Client: The target is a methyltransferase domain protein from Bacteriovorax sp. DB6_IX: MDQRFDIFVDSHLLHCLGSLKSVQEYLLKLKSVARPGARIIIETMVISKGLLKSDSMCRDDGYIIKDLLGVGRRIIFDGRFIENLVLKLGFRIDYLNFPVGAKFVLDGKRVESLESDPDVIQLILRIP

The starting nanobody, numbered sequentially along the chain, is: EVQLVESGGGLVQPGGSLRLSCAASGSDFIFLVEAWYRQAPGKGRELVAGIRYNGRTNYADSVKGRFTISRDNAKNTLYLQMNSLRPEDTAVYYCAFGFSGSFKPGDADYWGQGTLVTVSS

Co-folded model of the target and the binder:
Amino acid sequence: MDQRFDIFVDSHLLHCLGSLKSVQEYLLKLKSVARPGARIIIETMVISKGLLKSDSMCRDDGYIIKDLLGVGRRIIFDGRFIENLVLKLGFRIDYLNFPVGAKFVLDGKRVESLESDPDVIQLILRIP
Amino acid sequence: EVQLVESGGGLVQPGGSLRLSCAASGSDFIFLVEAWYRQAPGKGRELVAGIRYNGRTNYADSVKGRFTISRDNAKNTLYLQMNSLRPEDTAVYYCAFGFSGSFKPGDADYWGQGTLVTVSS
């Protein structure tokens, strides 16, 4: 019996990885150590309508990077981009949701969310 | 390890055609940009043609209408079809792939070794 895993929980790690390369390395590593049919539960940041891009290291086509004073670097995906990314990396999507009103607070010193904070995507991925 | 290998260069007469290939191996990465650059002797590398993750293309003005960039995802290969070649197209051609959306040469993450194209009478 192998020692591979059936379930992974990404408790907000994905957006902390700081680059598209690192995100892909992480996801492909999970795939390599998981059993066929394993699930990956992800909650991460997505671009919101109010998100300010003027003080970020913007990238064309699919994500931005924000350096957050007191918190660190975050990668924030366009919602359609991350959906397409996981499919192209060979995952299946069992669940996808953008919870209404849910936000990630970007400023480590405040509690209340702003319209300018990122929205949330929730994903359950399956390894075929 | 990502490796990019160009092929298809050579000597061709003015008005001729060549098709360059860039075979990618060593990773299942998704890149935001894949592009061809060229470098003539004594000059810097310049963008010839690029293709974005969403399929949009960008061409240098000097090659528009003569060159076509394309990608075969099944073969993981980037192509540059070069028609109506001119002596000023003579250069070493490089493919490059990047995780950023920038076509600046300094922002590319991986480069091939280059293939020489010579257009001469």

Consultant: All the structures and binding effects here are model predictions, so experiments could show something different.

Client: What does Phe99Tyr, in the binder's CDR3, do?

Consultant: The mutant ranks worse, so the starting design remains the baseline. Phe99 rests against the target's Leu20 and Lys21, and its backbone forms a hydrogen bond with target Tyr63. Tyrosine keeps all of this, so the contacts don't explain the drop. Possibly its added hydroxyl gives up water without finding a partner.

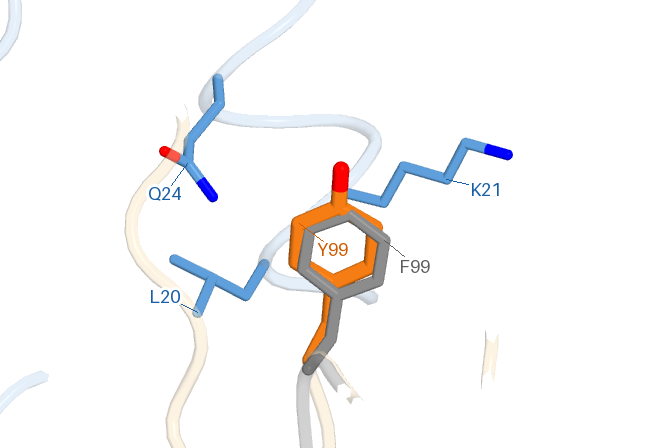
Phe99Tyr near target Leu20, Lys21 and Gln24, with the old side chain in gray, the new one in orange and the target's residues in blue. In every panel, a dashed line is a polar contact in that particular model; a bond that most other predictions lack is treated as absent in the text.

Client: And Phe99Glu at the same position?

Consultant: By the model, it is far less likely to bind, and Phe99 stays. The complex no longer has a reliable predicted arrangement, so I can't describe new contacts. Glutamate might seem a natural partner for the target's Lys21, but it removes the ring that covers Leu20 and the hydrocarbon part of that lysine. Together with the tyrosine result, this suggests a preference for a nonpolar side chain.

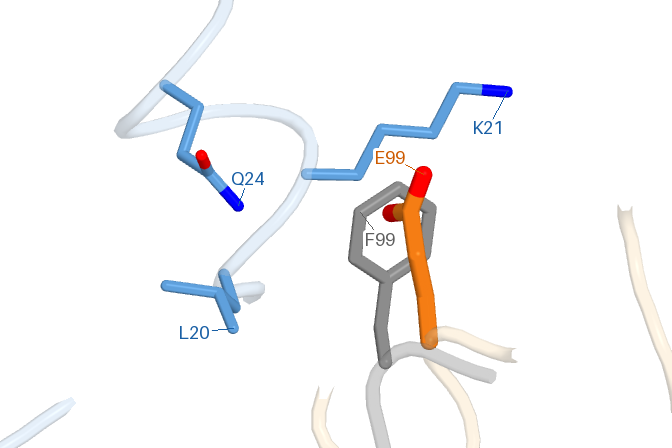
Phe99Glu, shown with target Leu20, Lys21 and Gln24.

Client: How does Ile30Met fare, in CDR1?

Consultant: Predicted affinity increases, and this mutant becomes the baseline. Ile30 lies against the target's Leu85 and Lys88, with a backbone hydrogen bond to Gln24. Methionine preserves those interactions and also reaches Phe81 and Asn84 on the same helix. Its longer, unbranched chain probably follows that surface more closely. The gain comes even though binder Arg52 loses its salt bridge to target Asp61 in this prediction.

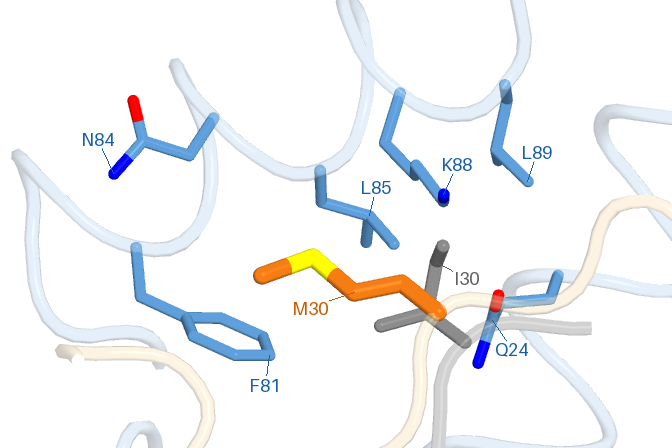
Ile30Met among target Gln24, Phe81, Asn84, Leu85, Lys88 and Leu89.

Client: What about Tyr110Arg, at the end of CDR3?

Consultant: It ranks far worse than the baseline and is dropped. Tyr110 only grazes the target's Lys21, but arginine puts a positive charge close to that positively charged lysine. Repulsion is the likely cause. A position that makes little contact can still be costly if it carries the same charge as its neighbor.

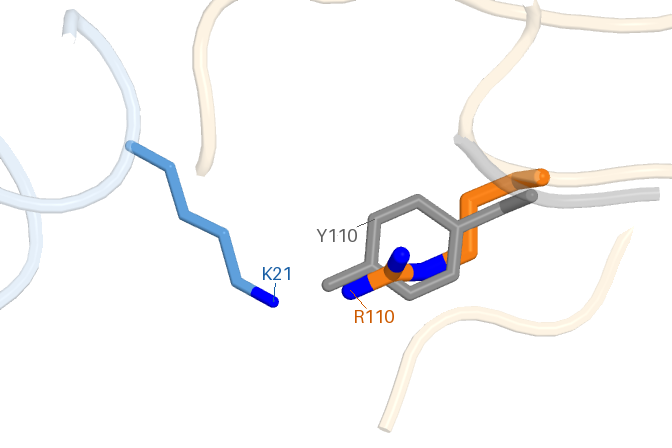
Tyr110Arg beside target Lys21.

Client: What happens with Asn54Gly in CDR2?

Consultant: Predicted affinity is essentially unchanged, so Asn54 is retained. Asparagine and glycine each make only faint contact with the target's Asp60. Next door, binder Tyr53 gains a hydrogen bond to target Asn84, without a net benefit. The asparagine side chain seems to contribute little in this baseline.

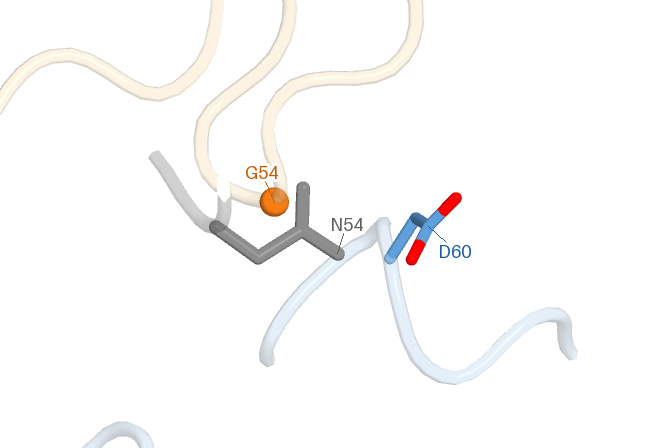
Asn54Gly next to target Asp60.

Client: Returning to binder position 110, how does Tyr110Trp do?

Consultant: The model makes it less likely to bind, so the tyrosine stays. Its light touch on the target's Lys21 disappears, and tryptophan finds no consistent contact in exchange. A larger ring adds little unless it meets the target. I infer that tyrosine, uncharged and tipped with a hydroxyl, is a better neighbor for this lysine than either replacement.

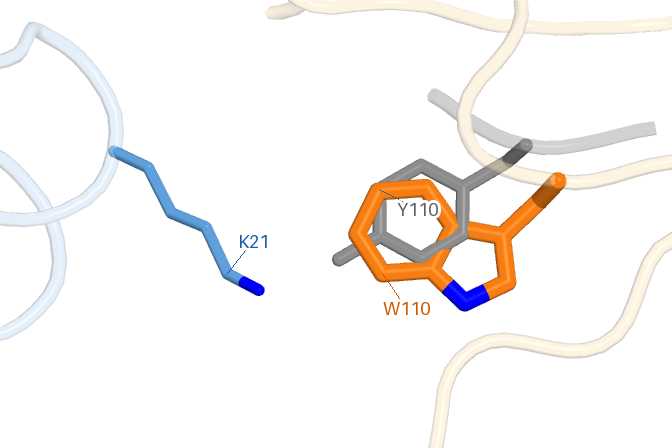
Tyr110Trp, shown with target Lys21.

Client: What is the result of Phe29Trp in CDR1?

Consultant: This one ranks worse, and the baseline holds. Phe29 lies along a target helix, touching Gln24, Glu25 and Leu28. Tryptophan keeps Gln24 and Glu25, but trades Leu28 for Lys21. Binder Arg52 also gains a hydrogen bond to the backbone of target Asp60. The bulkier ring may fit the helix less well, and losing the nonpolar contact with leucine could outweigh those additions.

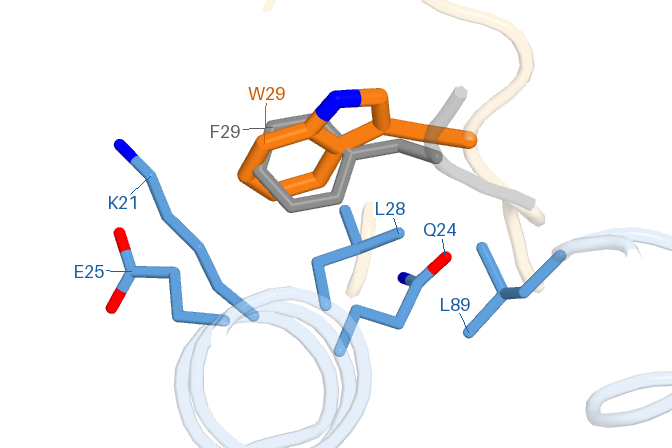
Phe29Trp alongside target Lys21, Gln24, Glu25, Leu28 and Leu89.

Client: How does Tyr53Phe, in CDR2, compare?

Consultant: It ranks about level with the baseline and isn't adopted. Tyr53 touches the target's Asp61, Gly62 and Phe81, whereas phenylalanine touches only Phe81. Since removing the hydroxyl costs nothing apparent, the contact between the aromatic rings is probably the useful part of what tyrosine does here.

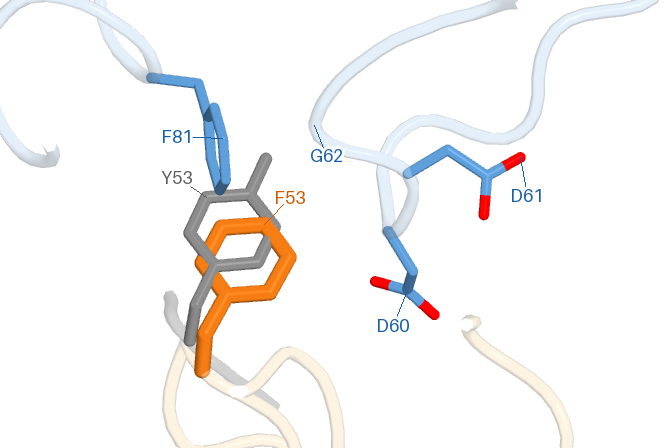
Tyr53Phe near target Asp60, Asp61, Gly62 and Phe81.

Client: And Tyr53Trp?

Consultant: This mutant is more likely to bind, by the model, so the baseline now carries Met30 and Trp53. Tryptophan keeps the contacts with the target's Gly62 and Phe81, gives up Asp61, and adds Arg80 and a hydrogen bond to the backbone of Asp60. Neighboring binder Asn54 also forms a hydrogen bond with Asp60. The indole ring offers both a broad face and an NH donor, which plausibly lets it span the aromatic and polar parts of this site.

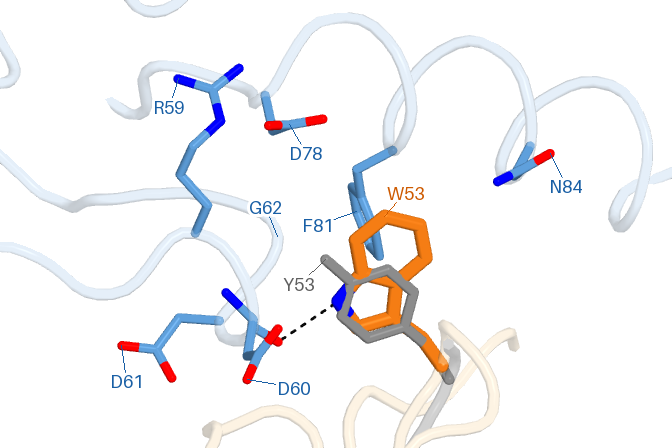
Tyr53Trp with target Arg59, Asp60, Asp61, Gly62, Asp78, Phe81 and Asn84.

Client: What does Ser100Leu do in CDR3?

Consultant: The ranking hardly moves, and Ser100 is kept. Serine just brushes the target's Tyr63, and leucine does no more. Extra hydrophobic bulk apparently has little to settle against from this position.

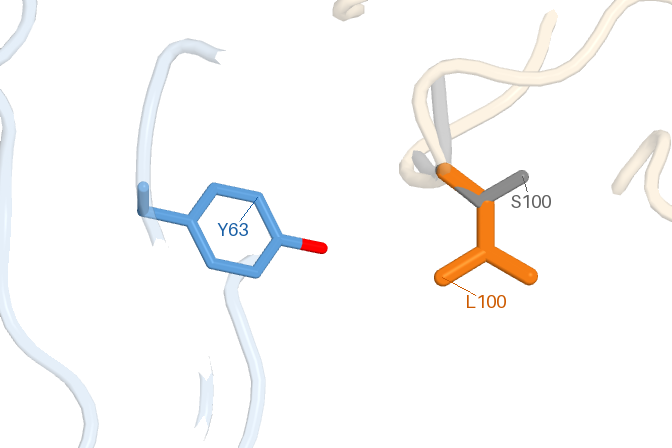
Ser100Leu beside target Tyr63.

Client: How about Phe29Glu?

Consultant: Predicted affinity decreases sharply, so the edit is discarded. In the current baseline, Phe29 covers the target's Lys21, Gln24, Glu25 and Leu28. Glutamate keeps only Gln24. It lacks the flat, nonpolar surface to lie across these side chains, and its negative charge may be unwelcome near Glu25. As at binder position 99, having Lys21 nearby is not enough to make an acid pay off.

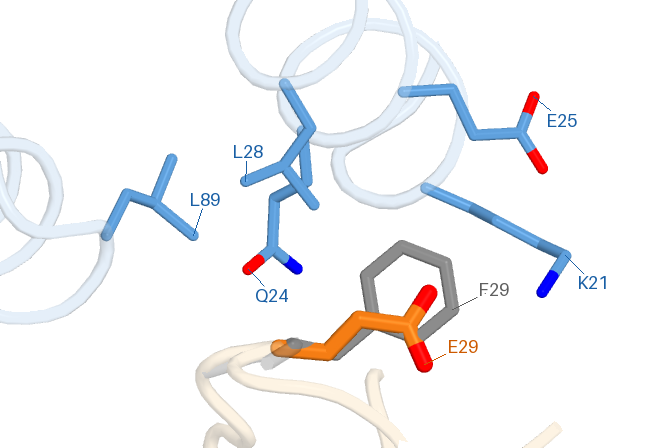
Phe29Glu, shown with target Lys21, Gln24, Glu25, Leu28 and Leu89.

Client: What if Met30Ile restores the original residue, now alongside Trp53?

Consultant: The mutant ranks worse, and Met30 carries forward. Isoleucine keeps the backbone hydrogen bond to the target's Gln24 and the contacts with Leu85 and Lys88, but falls short of Phe81 and Asn84. Nearby, binder Phe29 loses target Leu28, while binder Asp28 picks it up and binder Leu32 meets target Leu20. The same pair of target residues comes and goes with methionine in both comparisons, which supports the idea that its reach matters.

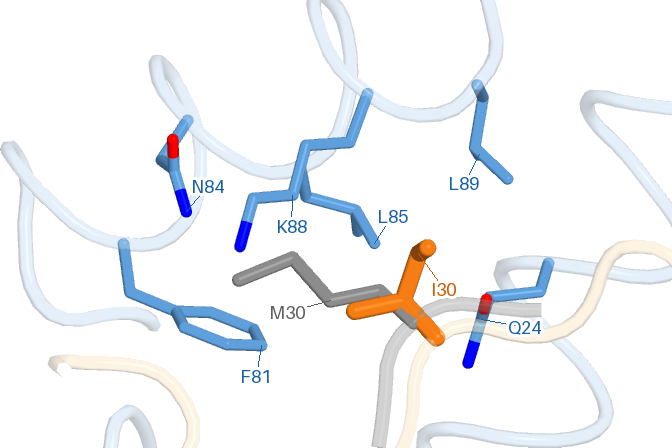
Met30Ile among target Gln24, Phe81, Asn84, Leu85, Lys88 and Leu89.

Client: What comes of Leu32Ile, also in CDR1?

Consultant: Predicted affinity increases, and Ile32 joins Met30 and Trp53 in the baseline. Leu32 sits against the target's Asp61, Tyr63 and Phe81. Isoleucine holds these and adds Leu20. The two side chains are the same size, but isoleucine branches closer to the backbone, which may suit this largely hydrophobic patch. Leucine also reaches Leu20 in some other designs, including the starting one, so that contact may be only part of the explanation.

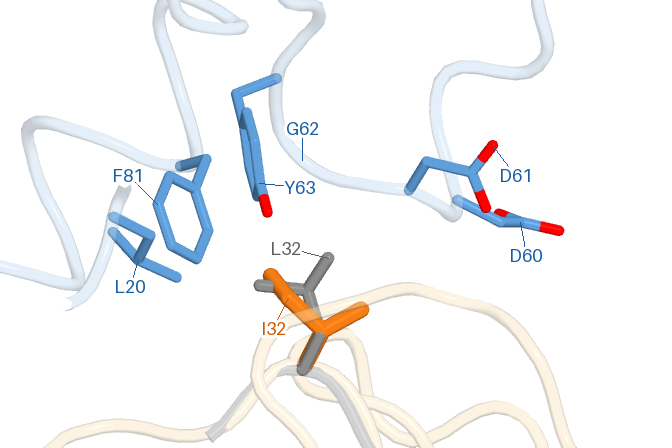
Leu32Ile with target Leu20, Asp60, Asp61, Gly62, Tyr63 and Phe81.

Client: And the same side chain at binder position 29, Phe29Ile?

Consultant: By the model, that mutant is less likely to bind, so Phe29 remains. The ring's contacts with the target's Lys21, Gln24, Glu25 and Leu28 give way to glancing ones with Gln24, Leu28, Lys88 and Leu89. Binder Trp53 gains contact with target Asp78, which doesn't make up the difference. Hydrophobicity alone seems insufficient here. Given the tryptophan and glutamate results too, the size and flat shape of phenylalanine appear to matter.

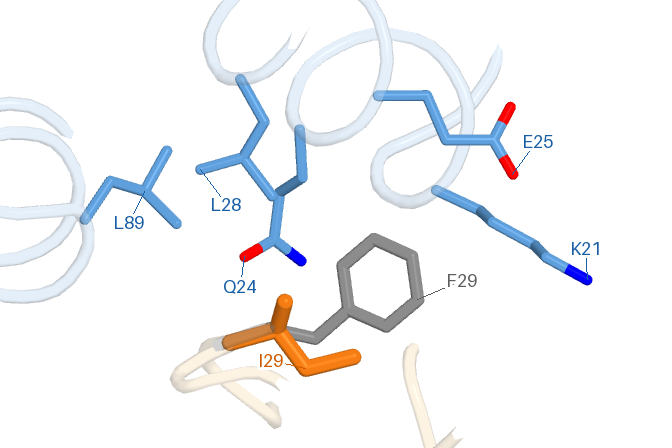
Phe29Ile alongside target Lys21, Gln24, Glu25, Leu28 and Leu89.

Client: How does Trp53Tyr do in this baseline?

Consultant: It ranks far worse, and Trp53 is retained. Tyrosine touches only the target's Phe81, losing Gly62, Arg80 and the hydrogen bond to the Asp60 backbone. Binder Met30 also loses contact with target Asn84. This agrees with the earlier gain from tryptophan, and hints that the larger ring helps seat CDR1 as well as its own loop.

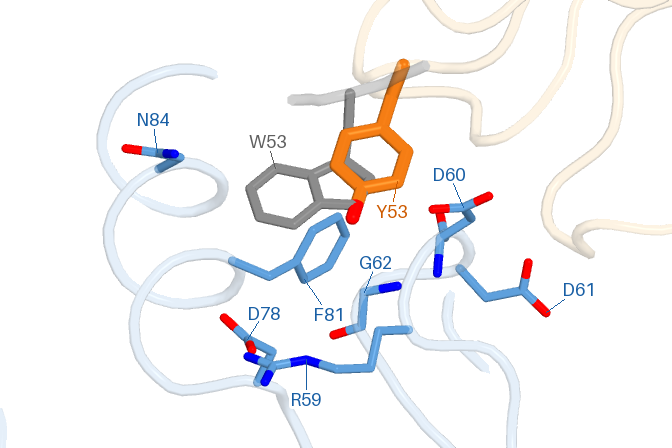
Trp53Tyr with target Arg59, Asp60, Asp61, Gly62, Asp78, Phe81 and Asn84.

Client: Which design is best overall?

Consultant: The one combining Ile30Met, Leu32Ile and Tyr53Trp. It ranks far better than the start, and its interface is predicted with confidence. Its sequence is: EVQLVESGGGLVQPGGSLRLSCAASGSDFMFIVEAWYRQAPGKGRELVAGIRWNGRTNYADSVKGRFTISRDNAKNTLYLQMNSLRPEDTAVYYCAFGFSGSFKPGDADYWGQGTLVTVSS

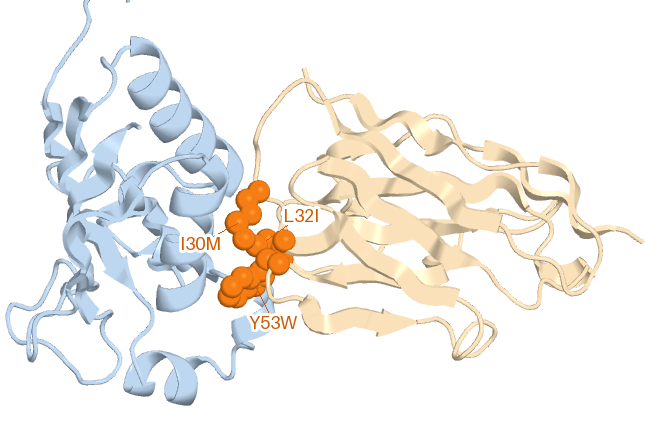
The whole final complex, with the target in pale blue, the binder in pale orange and the side chains that differ from the start as orange spheres.

Client: So what does this target want from a binder?

Consultant: The predictions favor well-fitted nonpolar and aromatic side chains around the target's Phe81 and Leu20. In the binder's CDR1, that means a flat phenylalanine at 29 along the helix from Lys21 to Leu28, a long, flexible methionine at 30 reaching Phe81 and Asn84, and a branched isoleucine at 32 among Leu20, Tyr63 and Phe81. In CDR2, they favor tryptophan at 53, which both touches Phe81 and bonds to the Asp60 backbone. In CDR3, they favor phenylalanine at 99 over Leu20 and Lys21.

Polar contacts complete the modelled interface. The backbones of binder residues 30 and 99 bond to target Gln24 and Tyr63, and binder Tyr110 forms a hydrogen bond with Lys21 in the final design. Binder Arg52 and Arg56 make salt bridges with target Asp61 and Asp60, respectively, though neither arginine is tested by an edit. Binder Asn54 also bonds to Asp60, but its tolerance of glycine is known only from before Trp53 arrives.

The predictions argue most strongly against glutamate at binder positions 29 or 99, a positive charge at 110 beside the target's Lys21, and going back to tyrosine at 53. They also disfavor a hydroxyl on the ring at 99, isoleucine at 29 or 30, and tryptophan at 29 or 110, while leucine at 100 brings nothing. Added bulk is favored where it reaches more of the target while preserving the key contacts already there.